# A minibinder against Oceanobacillus lactoylglutathione lyase

The binder covered a surface of Oceanobacillus lactoylglutathione lyase made up of an exposed helix, a neighbouring strand and the loop leading into it. The binder, 73 residues long, presented a helix and a small sheet to this surface.

Target sequence: MQFDHIGIAVYQLRPAISTFTTDLGFRLVSEEVISEEGIRIAKLMNGDVCIELMEPINDHSSISNFLSSRGEGIHHLALKVENYLTYVLSVSNSSLKTIMPNIRVGADQRRVTFLHPRTLHGVLVEICDL

Starting binder sequence: SSRRSRRRARRALRREHARLYRELRAQVGDNFTLALAPMVVDGLIYYYDHVDVRQGDKTVTLFVLRSVRPVPR

Computed backbone of the complex, before any changes:
């Protein structure tokens, strides 16, 4: 298990990209739409540091409730694992709980599973495929 | 173009379903079921793979979100 990225929810992607690239020295690597989640993602890198900025593209976006209740900010911590399906199946044997749907599509067509923050001291953790 | 796009989407769903089947078979042998389980909510069709995996005396259930499409008019 290794660090993959921090996911950051924002109202608008372009101003956020500008802030992180111009003022914090990040490099924009890619942008994509994940239609199933109703989000547009910008992947930014600074050395080994990876950030995914996310903006909603509709009212049913997976980050709409976060933005309306908490505003812009860190949405989740993401950890990548080897043998993803084996890991996800093993979660039921622990105190951790997954959020439905248990497997969804993230950036770069990678499979992702969110672990419920109530089982992780209030942290929303994403487990992603390699 | 919209017919071509829908055909490509259906092929992608079938490929990912078959890939998941092979992966499950390799991990847990015959101790699983896998089915496509679409659901309609608020004018959208959610395409899920519904997975049940037997682990000893318990069953682990997973829903895999594959795609979301508007209901055709």
């Amino acid at each position: 298990m290794q660090f993959d990225h921090i996911g950051i929810a924002v109202y608008q992607l372009r101003p956020a990209i500008s802030t992180f690239t111009t003022d914090l020295g990040f490099r924009l690597v890619s942008e994509e739409v994940i239609s199933e989640e109703g989000i547009r993602i910008a992947k930014l890198m600074n050395g080994d540091v990876c950030i995914e900025l996310m903006e909603p593209i509709n009212d049913h976006s997976s980050i709409s409730n976060f933005l309306s209740s908490r505003g812009e900010g860190i949405h989740h911590l993401a950890l990548k694992v080897e043998n993803y399906l084996t890991y996800v199946l093993s979660v039921s044997n622990s105190s951790l709980k997954t959020i439905m749907p248990n497997i969804r599509v993230g950036a770069d067509q990678r499979r992702v599973t969110f672990l419920h923050p109530r089982t992780l001291h209030g942290v929303l953790v994403e487990i992603c495929d390699l | 173009s919209s017919r071509r796009s829908r055909r490509r989407a259906r092929r992608a769903l079938r490929r990912e379903h078959a890939r998941l089947y092979r992966e499950l078979r390799a991990q847990v042998g015959d101790n699983f079921t896998l089915a496509l389980a679409p659901m309609v909510v608020d004018g959208l069709i959610y395409y899920y793979d519904h997975v049940d995996v037997r682990q000893g005396d318990k069953t682990v259930t997973l829903f895999v979100l594959r795609s979301v499409r508007p209901v055709p008019r």

At the outset, binder strand 3 made backbone hydrogen bonds to target Asn102 and Ile103, while binder helix 1 lay against target Leu85. All structures, and all verdicts on whether binding rose, fell or held, came from computation rather than measurement. Each mutant was made from, and compared with, the incumbent, meaning the best design up to that point.

## The sheet and the adjoining helix

The L44R mutant, modelled in complex with the target, was seemingly a stronger binder, and it became the incumbent. Leu44, on binder strand 2, had made no lasting contact. Arg44 lay against target His60 and hydrogen-bonded to it, so a long side chain with a polar tip appeared to suit this loop.

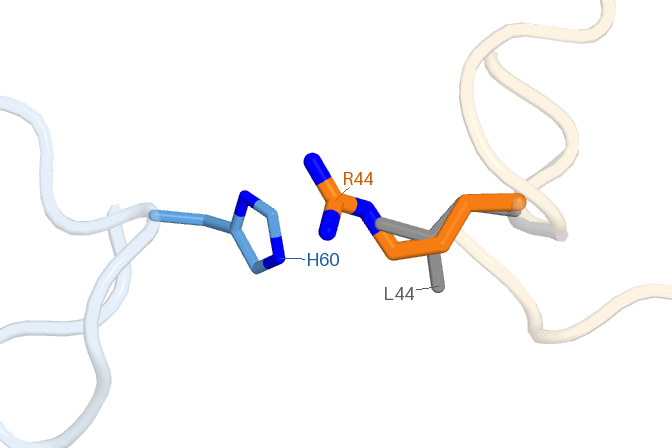
Close-up of L44R with target His60, showing the old side chain in gray, the new one in orange and the target in blue. These views use one predicted model apiece and draw its polar contacts as dashes; only those that persist from model to model count as bonds in the text.

R44N+Y48R was a large predicted regression from the incumbent. On binder strand 2, the shorter Asn44 lost target His60, and Arg48 gave up the contact between Tyr48 and target Pro101. Aromatic rings stack well on proline, so either loss could have mattered. A new contact between binder Val60 and target Ser92 did not compensate.

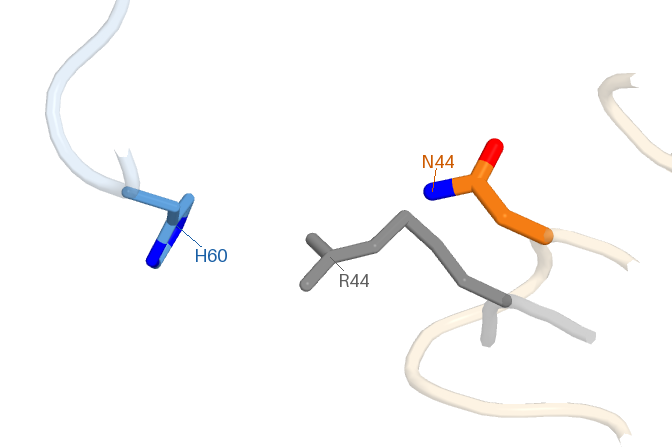
Close-up of R44N with target His60.

Predicted affinity improved with Q27M+F63S, and both edits were carried forward. On binder helix 1, Gln27 had hydrogen-bonded to target Thr86, whereas Met27 nestled against Leu85, Thr86 and Leu89, a largely greasy patch. On binder strand 3, Ser63 traded the contact of Phe63 with target Met100 for one with Pro101, kept the backbone pairing and added hydrogen bonds to Asn102.

Binder Ala12, Leu13 and Arg19 also gained contacts with target Gln109, Val105 and Asp129, respectively, while binder Leu62 lost target Val88 and Asn102. The benefit could not be assigned to either edit alone.

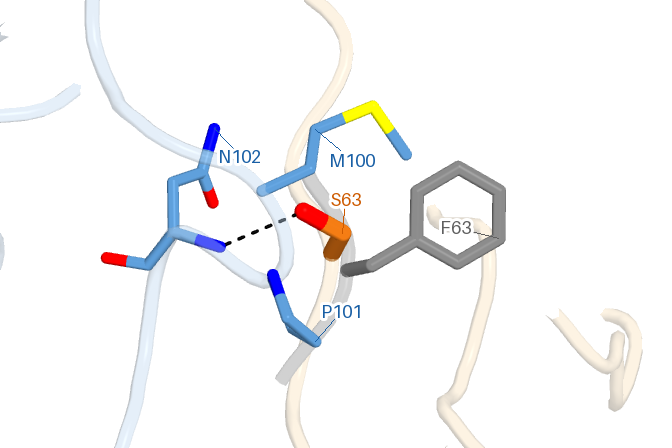
Close-up of F63S with target Met100, Pro101 and Asn102.

## The N terminus and helix 1

When the binder carried S1M+Q55K, its computed affinity held about steady, and the incumbent stayed. Binder Ser1 had no persistent contact, and Met1 only grazed target Val33 and Ser35. On binder strand 2, Lys55 brushed target Leu89 as lightly as Gln55 had. Both positions seemed too peripheral for these edits to matter.

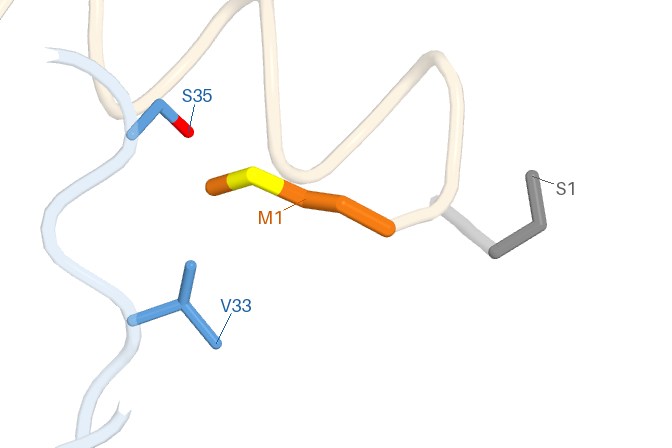
Close-up of S1M with target Val33 and Ser35, the old binder laid onto the new pose.

With H17F+V28F, the binder was expected to hold the target far less avidly. Neither His17 nor Phe17 on binder helix 1 engaged the target. Phe28 reached target Leu89, which Val28 had not, but binder Met27 lost that same leucine and binder Leu65 lost target Glu36. The ring may have displaced an existing contact, though Phe17 could also have disturbed the binder.

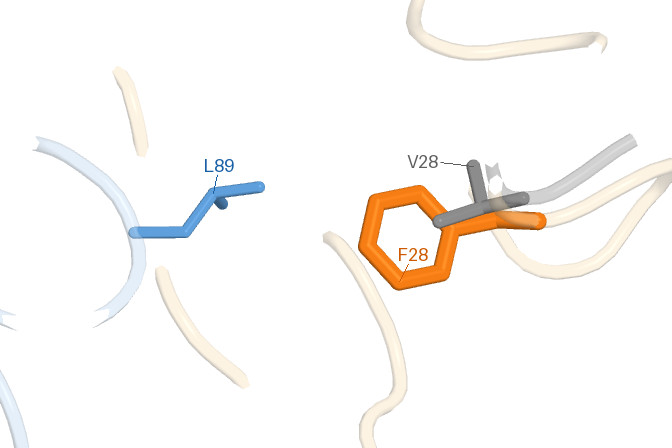
Close-up of V28F with target Leu89.

The R19Q+V68A mutant looked much weaker in the model. Arg19, on binder helix 1, had formed a salt bridge with target Asp129 despite lying near the like charge of target Arg111, which Gln19 merely skimmed. On binder strand 3, Ala68 lost the contact of Val68 with target Glu36. Binder Ala12, Leu13 and Leu20 also lost target Gln109, Val105 and Ile103, respectively, suggesting that the helix had loosened.

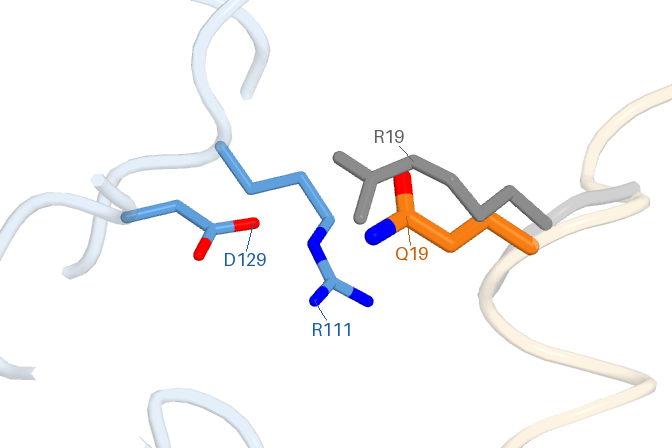
Close-up of R19Q with target Arg111 and Asp129.

## Strand 2 and the charged side of the helix

R44M was a predicted step down from the incumbent. Binder Met44 rested against target His60 much as Arg44 did, the arginine's earlier hydrogen bond being absent from this incumbent. The losses lay elsewhere: binder Asp42 lost its hydrogen bond to target Asn65, and binder Tyr46 and Leu65 lost target Pro101 and Glu36. Reaching His60 was apparently not enough, and arginine may have helped to position its neighbours.

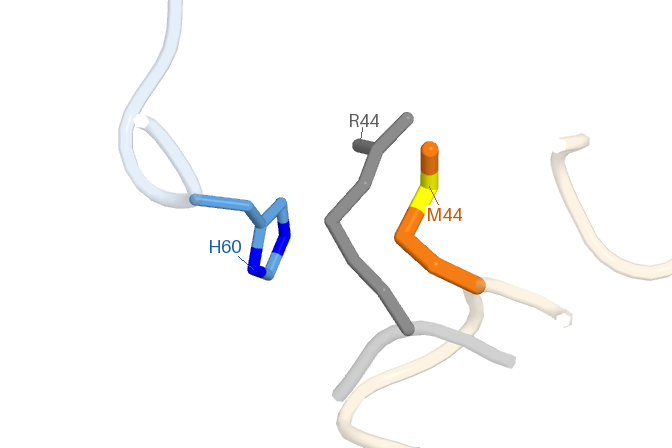
Close-up of R44M with target His60, the old binder laid onto the new pose.

Modelled affinity was retained with Q55K alone, and the edit was not kept. Binder Gln55 had only a glancing contact with target Leu89, and Lys55 made none consistently. As in the earlier pair, this position tolerated a positive charge.

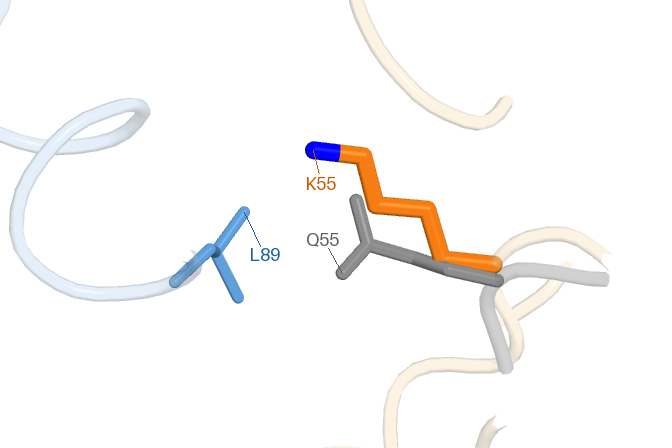
Close-up of Q55K with target Leu89.

Given R19Q alone, the binder's predicted affinity fell. Binder Gln19 made no stable contact, and binder Asp42 lost its backbone hydrogen bond to target His60. The salt bridge to target Asp129 was presumably worth more than relief from the repulsion of Arg111. The drop was smaller than with R19Q+V68A, implying that shortening Val68 had added to that loss.

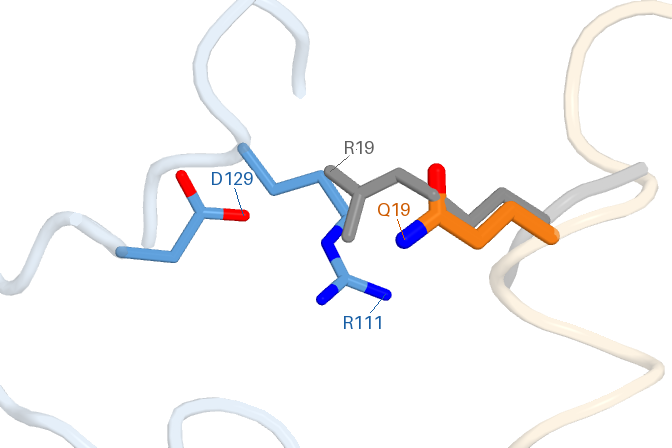
Close-up of R19Q with target Arg111 and Asp129.

## Helix 1 and the strand pairing

With E23D+L24Q, the binder was predicted to bind far less avidly. On binder helix 1, Glu23 had formed a salt bridge with target Arg111, and Leu24 had leaned on target Leu85. The mutant could not be placed reliably, so its contacts were unknown. Aspartate shortens the reach of the charge and glutamine puts a polar group at a greasy contact, and either might have been responsible.

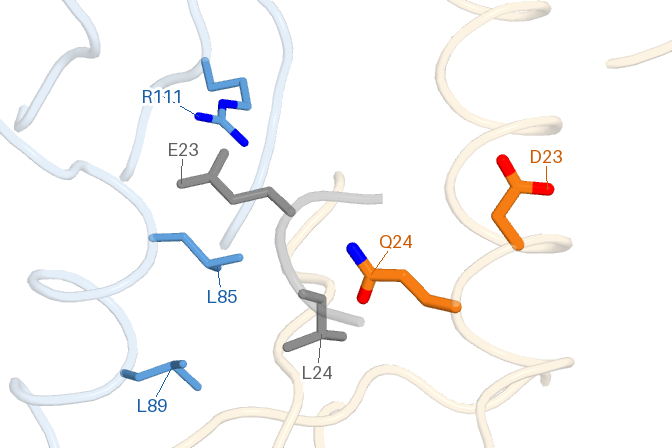
Close-up of E23D+L24Q with target Leu85, Leu89 and Arg111, the mutant laid onto the earlier design's pose.

In the modelled complex, the A12T mutant was seemingly a much weaker binder. Thr12, on binder helix 1, touched target Gln109 just as Ala12 had, so the contacts did not explain the result. Threonine is bulkier and less favourable in helices, which may have played a part.

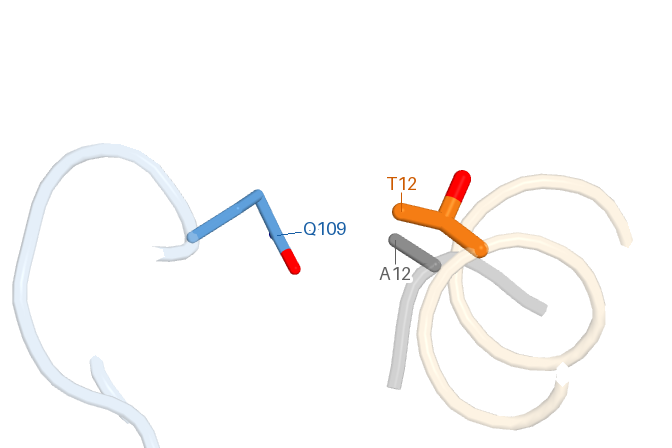
Close-up of A12T with target Gln109.

R44L+S63F, which restored two starting residues, was computed to be a large regression. Binder Leu44 lost target His60. Binder Phe63 kept the backbone pairing and touched target Met100 and Pro101, but lacked serine's extra hydrogen bonds to Asn102. Binder Met39 lost Met100 and Pro101, perhaps crowded out by the ring, and binder Asp42 lost target Asn65. Met27 on its own did not sustain the incumbent's predicted affinity.

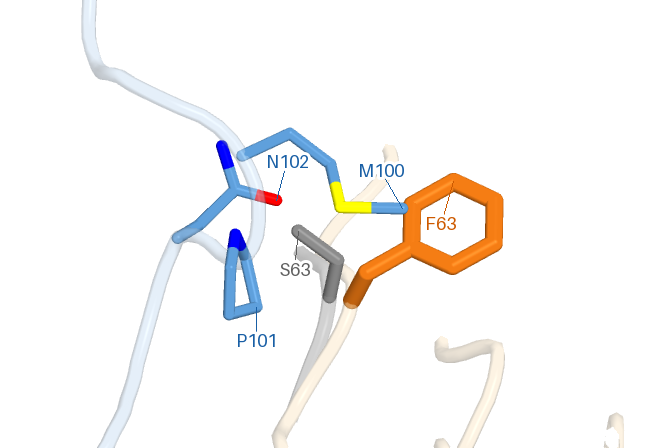
Close-up of S63F with target Met100, Pro101 and Asn102.

Predicted affinity diminished with M27K+S63W. Binder Lys27 kept target Leu85 and hydrogen-bonded to Thr86, but gave up Leu89. Binder Trp63, like phenylalanine, covered target Met100 and Pro101 without serine's added bonds to Asn102, and binder Met39 again lost its hold there. Binder Leu62 regained target Asn102, while binder Ala12 lost target Gln109. The pattern was consistent with a small polar residue suiting position 63, although Lys27 could have contributed to the loss.

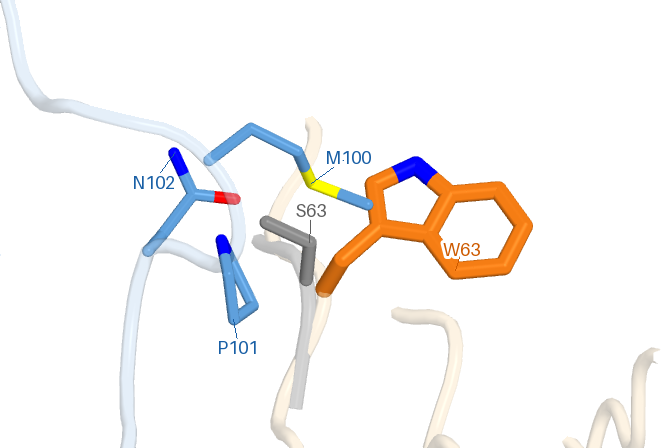
Close-up of S63W with target Met100, Pro101 and Asn102.

## Strand 3 and the helix beside it

Once the binder carried V68M, its computed affinity stayed about level, and the incumbent remained. Val68 on binder strand 3 had touched target Glu36, and Met68 extended to Glu37 and His60 as well. Binder Leu13 gained target Glu36 and binder Pro70 gained His60, while binder Asp42 lost its backbone hydrogen bond to that histidine. There was room for a longer side chain, but the added contacts brought no evident benefit.

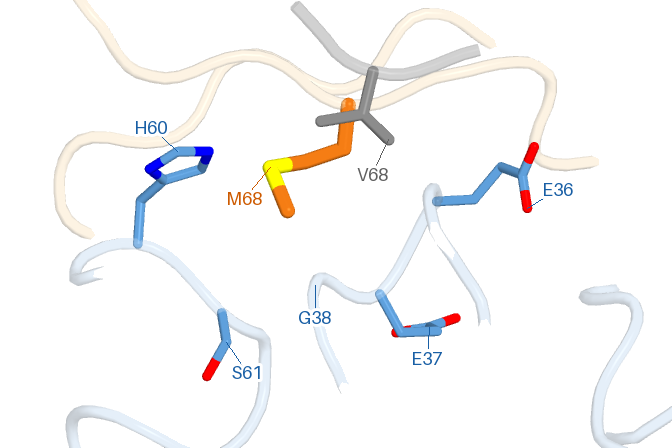
Close-up of V68M with target Glu36, Glu37, Gly38, His60 and Ser61.

With L62I, the binder was expected to grip the target far less well. On binder strand 3, Ile62 met target Leu89 and Ile103 just as Leu62 had, and the only contact lost was the hydrogen bond from binder Asp42 to target Asn65. This hardly accounted for so large a drop. Branching nearer the backbone may have fitted poorly between the target's helix and strand.

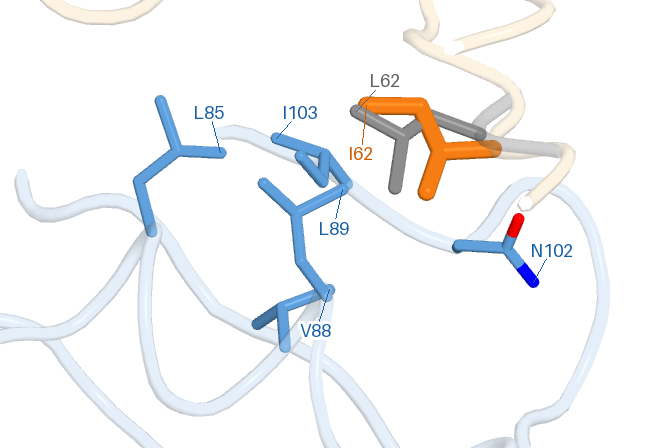
Close-up of L62I with target Leu85, Val88, Leu89, Asn102 and Ile103.

The L24A+L65R mutant appeared far weaker when modelled, and no dependable binding position emerged. Binder Leu24 had covered target Leu85. Binder Leu65 had lain against target Glu36, Pro101 and Arg104, with its backbone paired to Ile103. Alanine would remove hydrophobic bulk, and arginine would bring a like charge near Arg104, but their effects could not be separated.

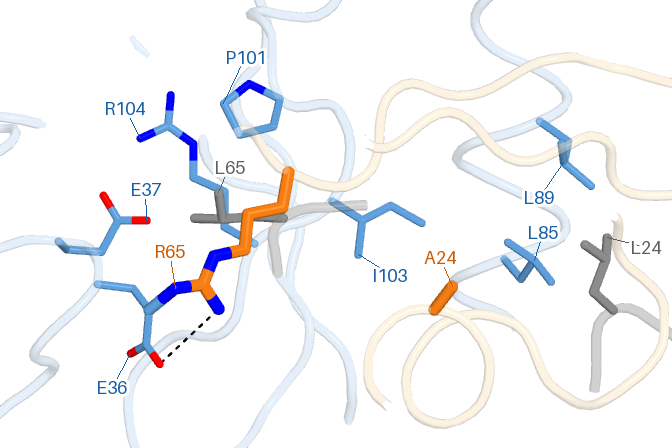
Close-up of L24A+L65R with target Glu36, Glu37, Leu85, Leu89, Pro101, Ile103 and Arg104.

E23K was a large predicted regression from the incumbent, again without a trustworthy placement on the target. It replaced the acidic partner of target Arg111 on binder helix 1 with a positive charge, probably turning attraction into repulsion. As a single edit, it showed that position 23 mattered in its own right.

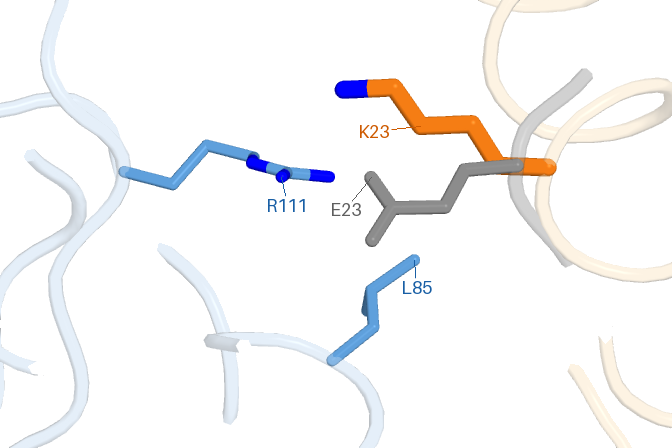
Close-up of E23K with target Leu85 and Arg111.

## The whole interface

The best design overall carried Q27M+L44R+F63S. It was predicted to bind far better than the starting design, and its interface was modelled with confidence.

Final binder sequence: SSRRSRRRARRALRREHARLYRELRAMVGDNFTLALAPMVVDGRIYYYDHVDVRQGDKTVTLSVLRSVRPVPR

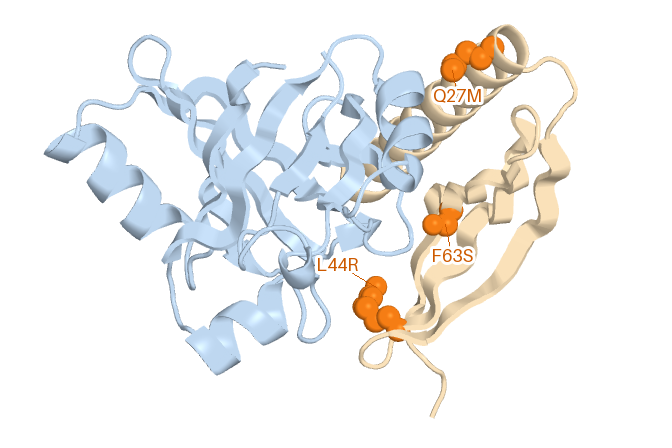
The whole final complex, with the target in pale blue, the binder in pale orange and the side chains that differ from the start as orange spheres.

The predictions favored a binder that paired strand 3 with target Asn102 and Ile103 and covered target Leu85 and Leu89 with hydrophobic side chains. Binder Leu24, Met27 and Leu62 supplied much of that cover, with leucine strongly preferred to isoleucine at 62. Around target Pro101, the favored arrangement combined a small hydrogen-bonding Ser63 with Met39, Tyr48 and Leu65. The evidence for positions 24, 27, 48, 63 and 65 came only from paired edits, and Met39 was never changed.

Single edits supported binder Glu23 opposite target Arg111, binder Arg19 opposite target Asp129, binder Arg44 against target His60, and a small alanine at binder position 12. Position 55 accepted lysine, and position 68 accepted valine or methionine. The predictions argued against reversing the charge at 23, removing it at 19 or 44, or introducing β-branching at 12 or 62. Less certainly, they also disfavored bulky rings at binder positions 28 and 63 and a shorter side chain at 68.